# Design review: a minibinder for a Mycobacterium ostraviense dehydrogenase

The starting design is an 86-residue, four-helix minibinder that sits against a largely helical surface of a dehydrogenase from Mycobacterium ostraviense.

Target sequence: MLPRRCHSKLPSSRLCKIKPGSEVSAKAGEAHVTAATMHGLAYADLLAAIRFIAPYSGYPAAADALARLQQVAAETGMDTSDLDELPVPGVVDAVLGRLDSTDEWTTEFVDRQLSWAWSEDRLSMRERAIMALTSDVALRALDESFRRHVEIALDAGLGKDGVRDVVRFCAEHGIARVAAALRTLDNVLSA

Starting binder: RRRRRRFRIRSPEDAEMLVEAIKSAFSQMDEEGILDEDEADARARRMVKFFSEDDSDSFRALLFYFLFFAPEAFPKLVVVLLKKSS

Computed backbone of the complex, before any changes:
Amino acid sequence: MLPRRCHSKLPSSRLCKIKPGSEVSAKAGEAHVTAATMHGLAYADLLAAIRFIAPYSGYPAAADALARLQQVAAETGMDTSDLDELPVPGVVDAVLGRLDSTDEWTTEFVDRQLSWAWSEDRLSMRERAIMALTSDVALRALDESFRRHVEIALDAGLGKDGVRDVVRFCAEHGIARVAAALRTLDNVLSA
Amino acid sequence: RRRRRRFRIRSPEDAEMLVEAIKSAFSQMDEEGILDEDEADARARRMVKFFSEDDSDSFRALLFYFLFFAPEAFPKLVVVLLKKSS
Repeated sequence: MLPRRCHSKLPSSRLCKIKPGSEVSAKAGEAHVTAATMHGLAYADLLAAIRFIAPYSGYPAAADALARLQQVAAETGMDTSDLDELPVPGVVDAVLGRLDSTDEWTTEFVDRQLSWAWSEDRLSMRERAIMALTSDVALRALDESFRRHVEIALDAGLGKDGVRDVVRFCAEHGIARVAAALRTLDNVLSA
Repeated sequence: RRRRRRFRIRSPEDAEMLVEAIKSAFSQMDEEGILDEDEADARARRMVKFFSEDDSDSFRALLFYFLFFAPEAFPKLVVVLLKKSS
């Protein structure tokens, strides 16, 4: 997908900050970590998560996450051979956010990227909604797209208190960011 | 029909180990050093409880969150969880 990685540091949220695995490298000398896959978590699930969030986080951050995943898989002996076929793009179950743009080419390009991402049916709709919400808060993307992600989360059964908890869990990115997200969320939930 | 594997915390001991790993992640994300220890503990416990009580797909979203927003903590969390597998 991304043939080359820029070596520049990427913006905040720590998505693209990679230290050379100093703590993980120290544990690599303990090559006796069991090879057992965690119950209910496969390498393909993590790949699907990376593909889903890439349009939101940016592809350089997704490439860094992939590199980190590959390091963890090698060190823990995670089975990397059982991969799904790529999903076939289809009708998105959720309303994609529209760009407020007069440029039709850009609008169509974004719609295609989001249609592919939201077709990651290895992830449940609830999982996709949670990931989209956390990305929205972390990146301060609290516009119409955020409103639609809240609606998707509610339709997937998360509940109003659950959505509030997801936003609160992002508090480590900054109190002002979470406070803004909670104000926007209250407006969405009261409408 | 696709079968989805579901991740779940299998014991109270696993939950406590996960709480401590999450608190470590919060400490790494708290650049200003203003996070109170009691507040970090409360947040970590709420996160573990929230995702544990929803035994569907929501717990995996916890790990996905740390993959993107606390990448230094993600391998530690995976190793902690693997240590409890028999």

The binder's helix 3 lies in the middle of the interface, with Phe64, Leu67, Phe68 and Phe69 against mostly nonpolar target side chains and Arg60 paired with the target's Asp45 and Glu127. Helices 1 and 2 cover the target's Phe169 and Glu172, helix 4 reaches its Val72 and Thr76, and an arginine-rich tail runs past its Gly40 and Arg122.

All structures and effects described here are computed, not measured. Each mutant is compared with the template, the best design up to that point.

## F64A

The binder's Phe64 contacts the target's Asp45, Leu46, Ala49, Leu123 and Met131. With F64A, the binder is predicted to hold the target more firmly, and this mutant becomes the template. Alanine touches only Met131, but the binder's Tyr65 and Phe74 gain contacts with the target's Cys170 and Leu69, respectively. The ring may have been too bulky to let its neighbors settle.

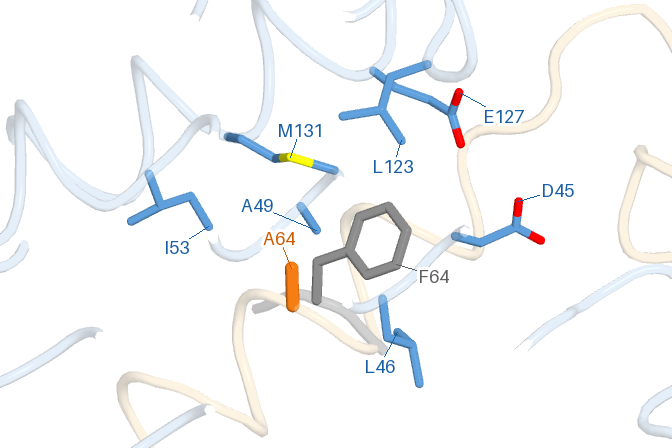
F64A near the target's Asp45, Leu46 and Met131, with the old side chain gray, the new one orange and target residues blue. Only one of the repeated predictions is pictured each time, with dashes for its possible hydrogen bonds; a bond that most other predictions lack is treated as absent in the text.

## L82K

Leu82, on binder helix 4, rests against the target's Val33, Ala36, Met38 and Thr76. The L82K substitution is predicted to be roughly neutral for affinity, so the template stays. Lysine keeps only the Thr76 contact, which suggests that the other nonpolar contacts contribute little here.

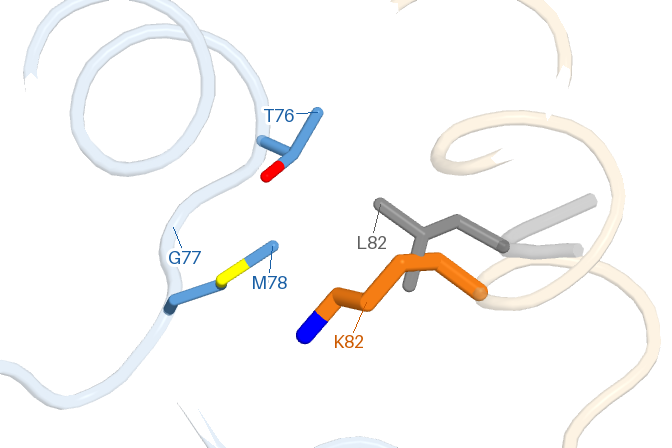
L82K near the target's Thr76, Gly77 and Met78, with the old binder overlaid on the new pose.

## F50H + V79I

The binder's Phe50 sits among the target's Ile130, Gly162, Val166 and Phe169, while its Val79 only grazes Thr76. Put simply, the pair makes the modelled binder stick less tightly, and it is dropped. His50 trades that packing for a hydrogen bond to the target's Asp165, Ile79 remains peripheral, and the pose shifts. A polar ring probably suits this greasy patch poorly, although the two changes are not tested separately.

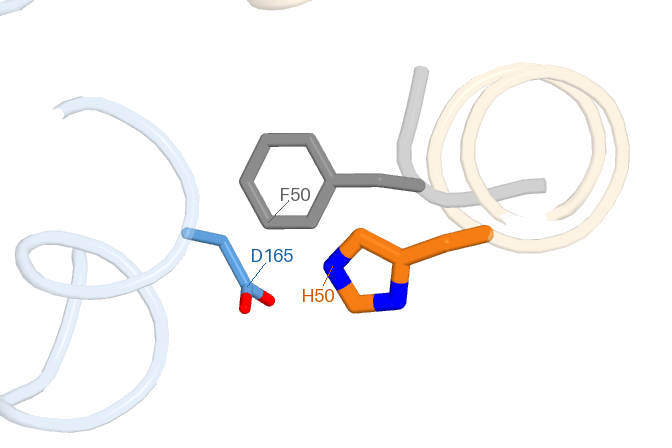
F50H beside the target's Asp165, with the old binder overlaid on the new pose.

## R5F

Arg5, in the binder's tail, just brushes the target's Gly40. With R5F, the binder is predicted to hold the target far less firmly, and the template is kept. The mutant has no reliable placement on the target. So faint an original contact does not explain so large an effect.

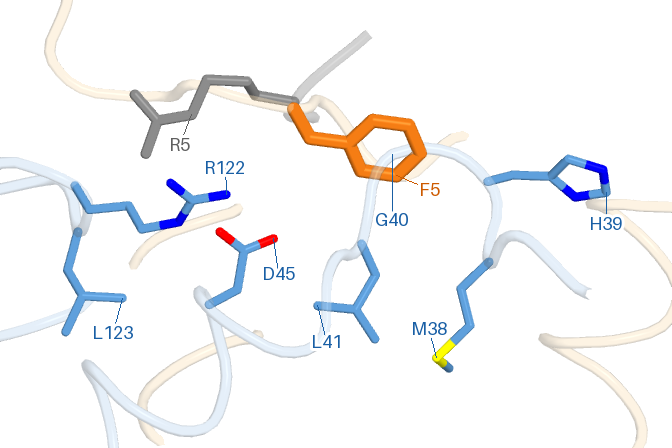
R5F near the target's His39, Gly40 and Arg122, with the mutant overlaid on the earlier pose.

## F26L + Y65L

The binder's Phe26 leans on the target's Glu172, and its Tyr65 spans Thr134, Cys170 and His173. The double substitution reduces predicted affinity and is not kept. Leu26 scarcely reaches Glu172, Leu65 retains only Thr134, and the binder shifts. Leucine seems to lack the reach of these rings, but either change could be responsible.

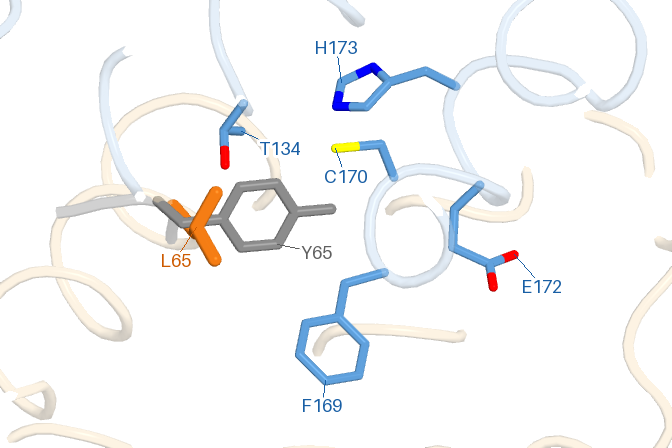
Y65L near the target's Thr134, Cys170 and His173.

## D57H + R60N

The binder's Asp57 lies against the like-charged target residue Glu127. Its Arg60 touches the target's Leu41 and forms salt bridges with Asp45 and Glu127. Together, the changes are expected to make the binder stick less tightly, so the template stands. His57 barely meets the target's Arg126, Asn60 hydrogen-bonds to Glu127, and the pose moves. Losing both salt bridges plausibly outweighs any relief from repulsion, though neither change is isolated.

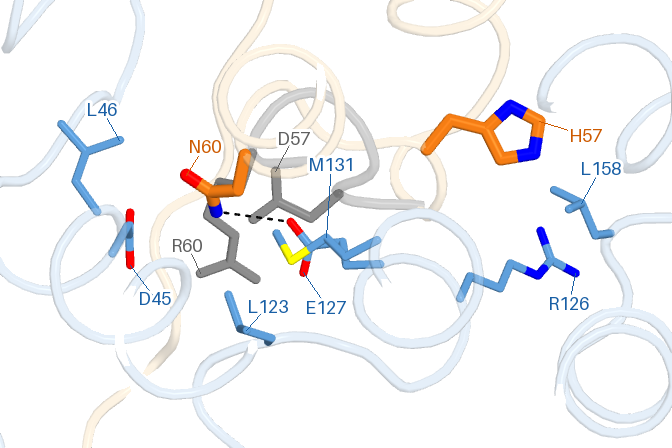
D57H + R60N near the target's Asp45, Arg126 and Glu127.

## L67F + V78K

The binder's Leu67 nestles among the target's Ile50, Ala65, Arg68 and Leu69, with a backbone hydrogen bond to Arg68. The binder's Val78 rests on the target's Val72. With both changes, the predicted hold is much weaker, and the mutant is set aside. No dependable pose emerges. Crowding at position 67, a charge against the target's valine, or both could be the cause.

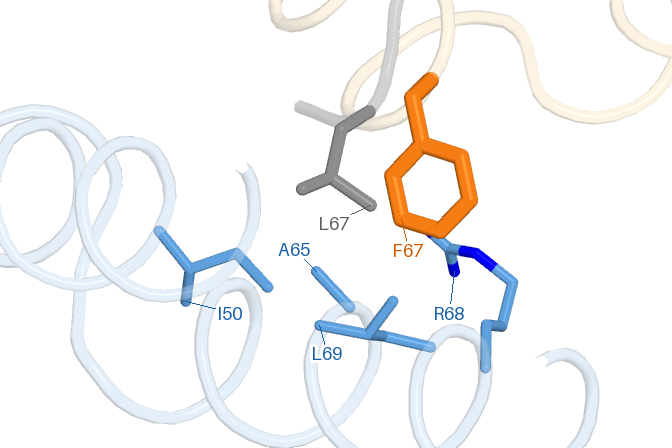
L67F among the target's Ile50, Ala65, Arg68 and Leu69.

## S56P

Ser56 begins binder helix 3 and has no consistent contact with the target. The S56P substitution enhances predicted affinity and joins F64A in the template. Proline also stays clear of the target, but the binder's Asp57 leaves the like-charged Glu127, and its Leu35 and Arg43 gain contacts with the target's Glu172 and Ala171, respectively. Proline often suits the start of a helix and may act by steadying the backbone.

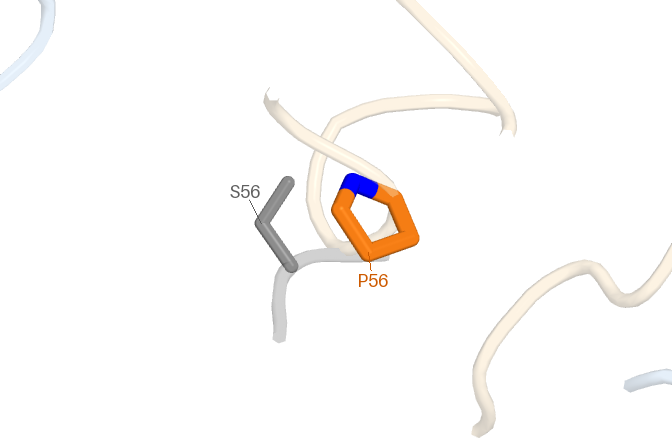
S56P, with the old binder overlaid on the new pose and no target residue close enough to draw.

## A64F + L82K

In the template, the binder's Ala64 touches only the target's Met131, and Leu82 now touches only Thr76. This pair makes the modelled binder stick far less tightly and is discarded. Phe64 regains its original contacts, Lys82 hydrogen-bonds to the backbone of Thr76, and the binder's Phe69 loses the target's Leu139. Since L82K was neutral earlier, suspicion falls on the ring.

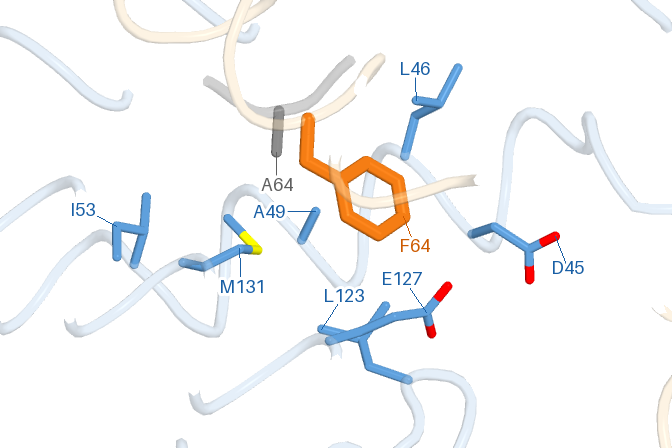
A64F near the target's Asp45, Leu46, Leu123 and Met131.

## A64F

Here only the binder's Ala64, beside the target's Met131, changes. With A64F, the binder is predicted to hold the target much less firmly, so alanine stays. The ring again meets the target's Asp45, Leu46, Ala49 and Leu123, while the binder's Arg2, Arg4 and Arg43 lose contacts. This change is enough to account for the preceding loss, and it reinforces the inference that the site is too tight for phenylalanine.

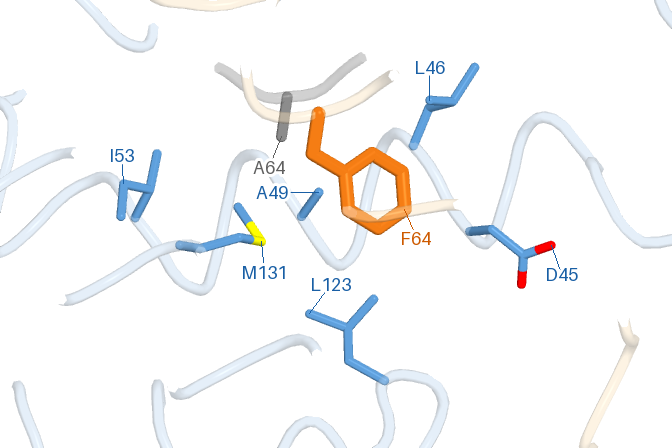
A64F near the target's Leu46, Ala49, Ile53 and Met131.

## A61Y

Ala61, one turn earlier on binder helix 3, faces the target's Ile130. The A61Y substitution sharply reduces predicted affinity and is not carried forward. Tyrosine adds contact with the target's Met131 and a hydrogen bond to Thr134, but the binder's Phe51 loses Ile130 and its Tyr65 loses Cys170. As at position 64, a large ring appears to gain contacts at its neighbors' expense.

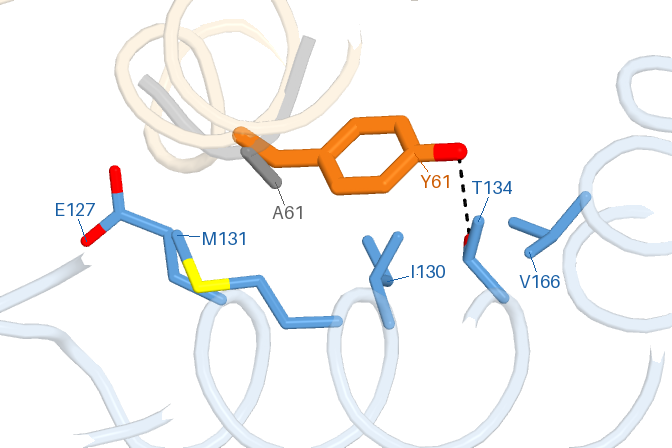
A61Y near the target's Ile130, Met131 and Thr134.

## K84I

Lys84, near the binder's C-terminus, makes no lasting target contact. In the model, K84I makes the binder stick less tightly, leaving the template as it is. Isoleucine does not engage the target either. Farther away, the binder's Tyr65 and Leu67 lose hydrogen bonds to the target's His173 and Arg68, while others form. The contacts offer no clear explanation.

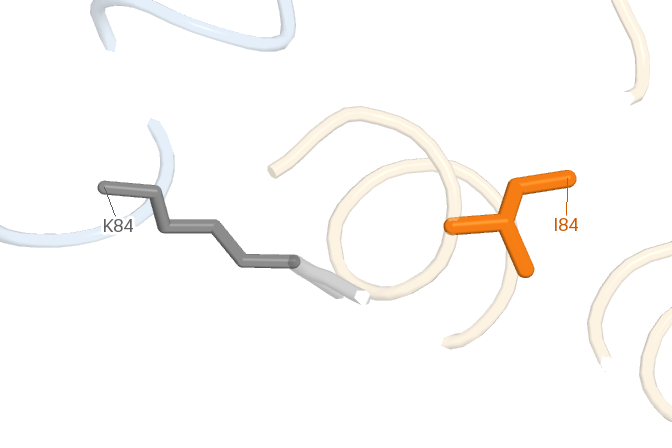
K84I, with the old binder overlaid on the new pose and no target residue near enough to show.

## L35H

Leu35, in a binder loop, lies against the target's Glu172 and Ile175. With L35H, the binder's predicted grip is far weaker, and leucine is retained. Histidine makes no stable contact, the pose shifts, and the binder's Tyr65 parts from the target's His173. The nonpolar leucine probably anchors this edge of the interface.

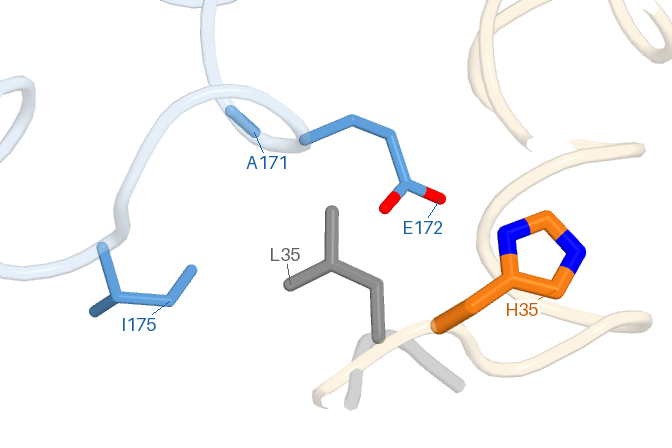
L35H near the target's Ala171, Glu172 and Ile175.

## F51L

The binder's Phe51 contacts the target's Ile130 and Phe169. The F51L substitution leaves predicted affinity about the same and is not adopted. Leucine loses both contacts, while the binder's Phe59, Arg60 and Ala61 pick up new ones. The ring looks dispensable, perhaps because the binder's Phe50 covers the same patch.

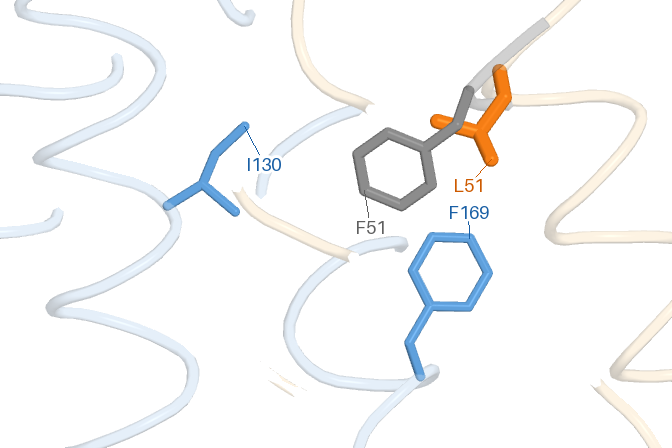
F51L beside the target's Ile130 and Phe169.

## S58D + L82A

The binder's Ser58 touches the target's Glu127, and its Leu82 touches Thr76. The pair is expected to make the binder stick less tightly, so the template is unchanged. Asp58 forms a salt bridge with the target's Arg126, but the pose shifts, the binder's Asp57 again approaches Glu127, and Ala82 loses Thr76. Renewed repulsion or a looser helix 4 may cancel the benefit of the bridge; the two cannot be separated here.

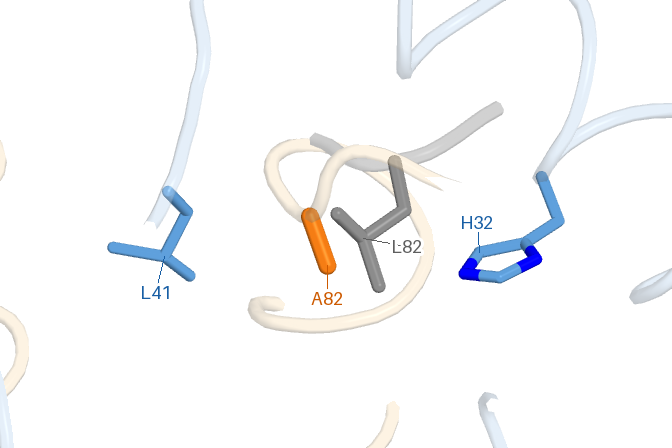
L82A near the target's His32 and Leu41, with the old binder overlaid on the new pose.

## L82K + K84I

The binder's Leu82 rests on the target's Thr76, while its Lys84 has no regular partner. With both changes, the binder is predicted to hold the target more firmly, and the mutant becomes the template. Lys82 keeps the Thr76 contact and adds a hydrogen bond to its backbone, while Ile84 stays off the interface. Moving the lysine may place its charge more usefully. K84I alone was unfavorable and L82K alone was neutral, albeit before S56P, so neither can take sole credit.

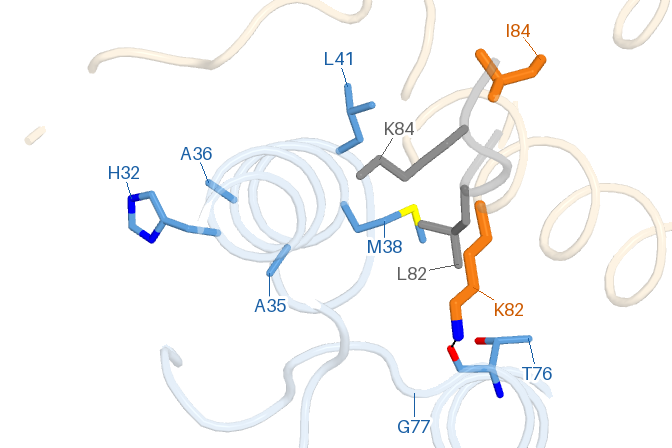
L82K + K84I near the target's Met38, Thr76 and Gly77.

## Final design: S56P + F64A + L82K + K84I

This design is the best overall. It is predicted to bind far better than the starting design, with a confidently modelled interface.

Final binder: RRRRRRFRIRSPEDAEMLVEAIKSAFSQMDEEGILDEDEADARARRMVKFFSEDDPDSFRALLAYFLFFAPEAFPKLVVVLKKISS

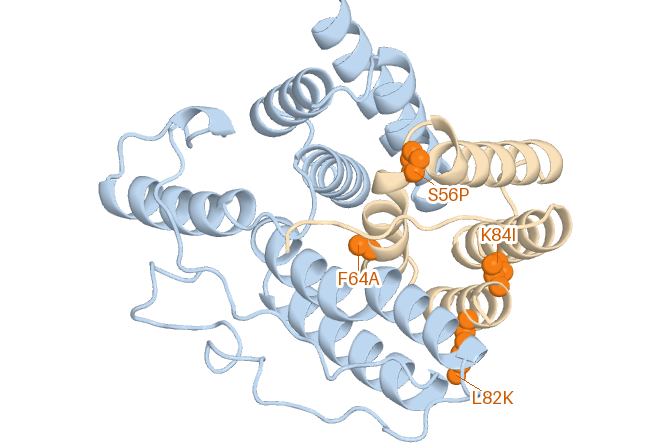
The whole final complex, with the target pale blue, the binder pale orange and the side chains that differ from the start shown as orange spheres.

## What this target wants

The predictions favor a helix 3 with alanine at binder positions 61 and 64, facing the target's Ile130 and Met131, and proline at its start. Around those small residues, the binder's Tyr65, Leu67, Phe68 and Phe69 supply much of the packing, although positions 68 and 69 are never varied.

Toward the edges, the models favor a nonpolar Leu35 by the target's Ile175. Results from paired changes also support, less directly, keeping the binder's Phe50 against the target's Phe169, Phe26 against Glu172, Val78 against Val72, and a positively charged Arg60 between Asp45 and Glu127. On helix 4, Lys82 reaching the target's Thr76 is favored in combination with Ile84, whereas the binder's Phe51 tolerates leucine.

The predictions argue most strongly against aromatic bulk at binder positions 61 and 64, histidine at 35, phenylalanine at 5, and the L67F + V78K pair. On this surface, a side chain that makes more contacts can still give a weaker predicted binder, apparently when it keeps its neighbors from fitting.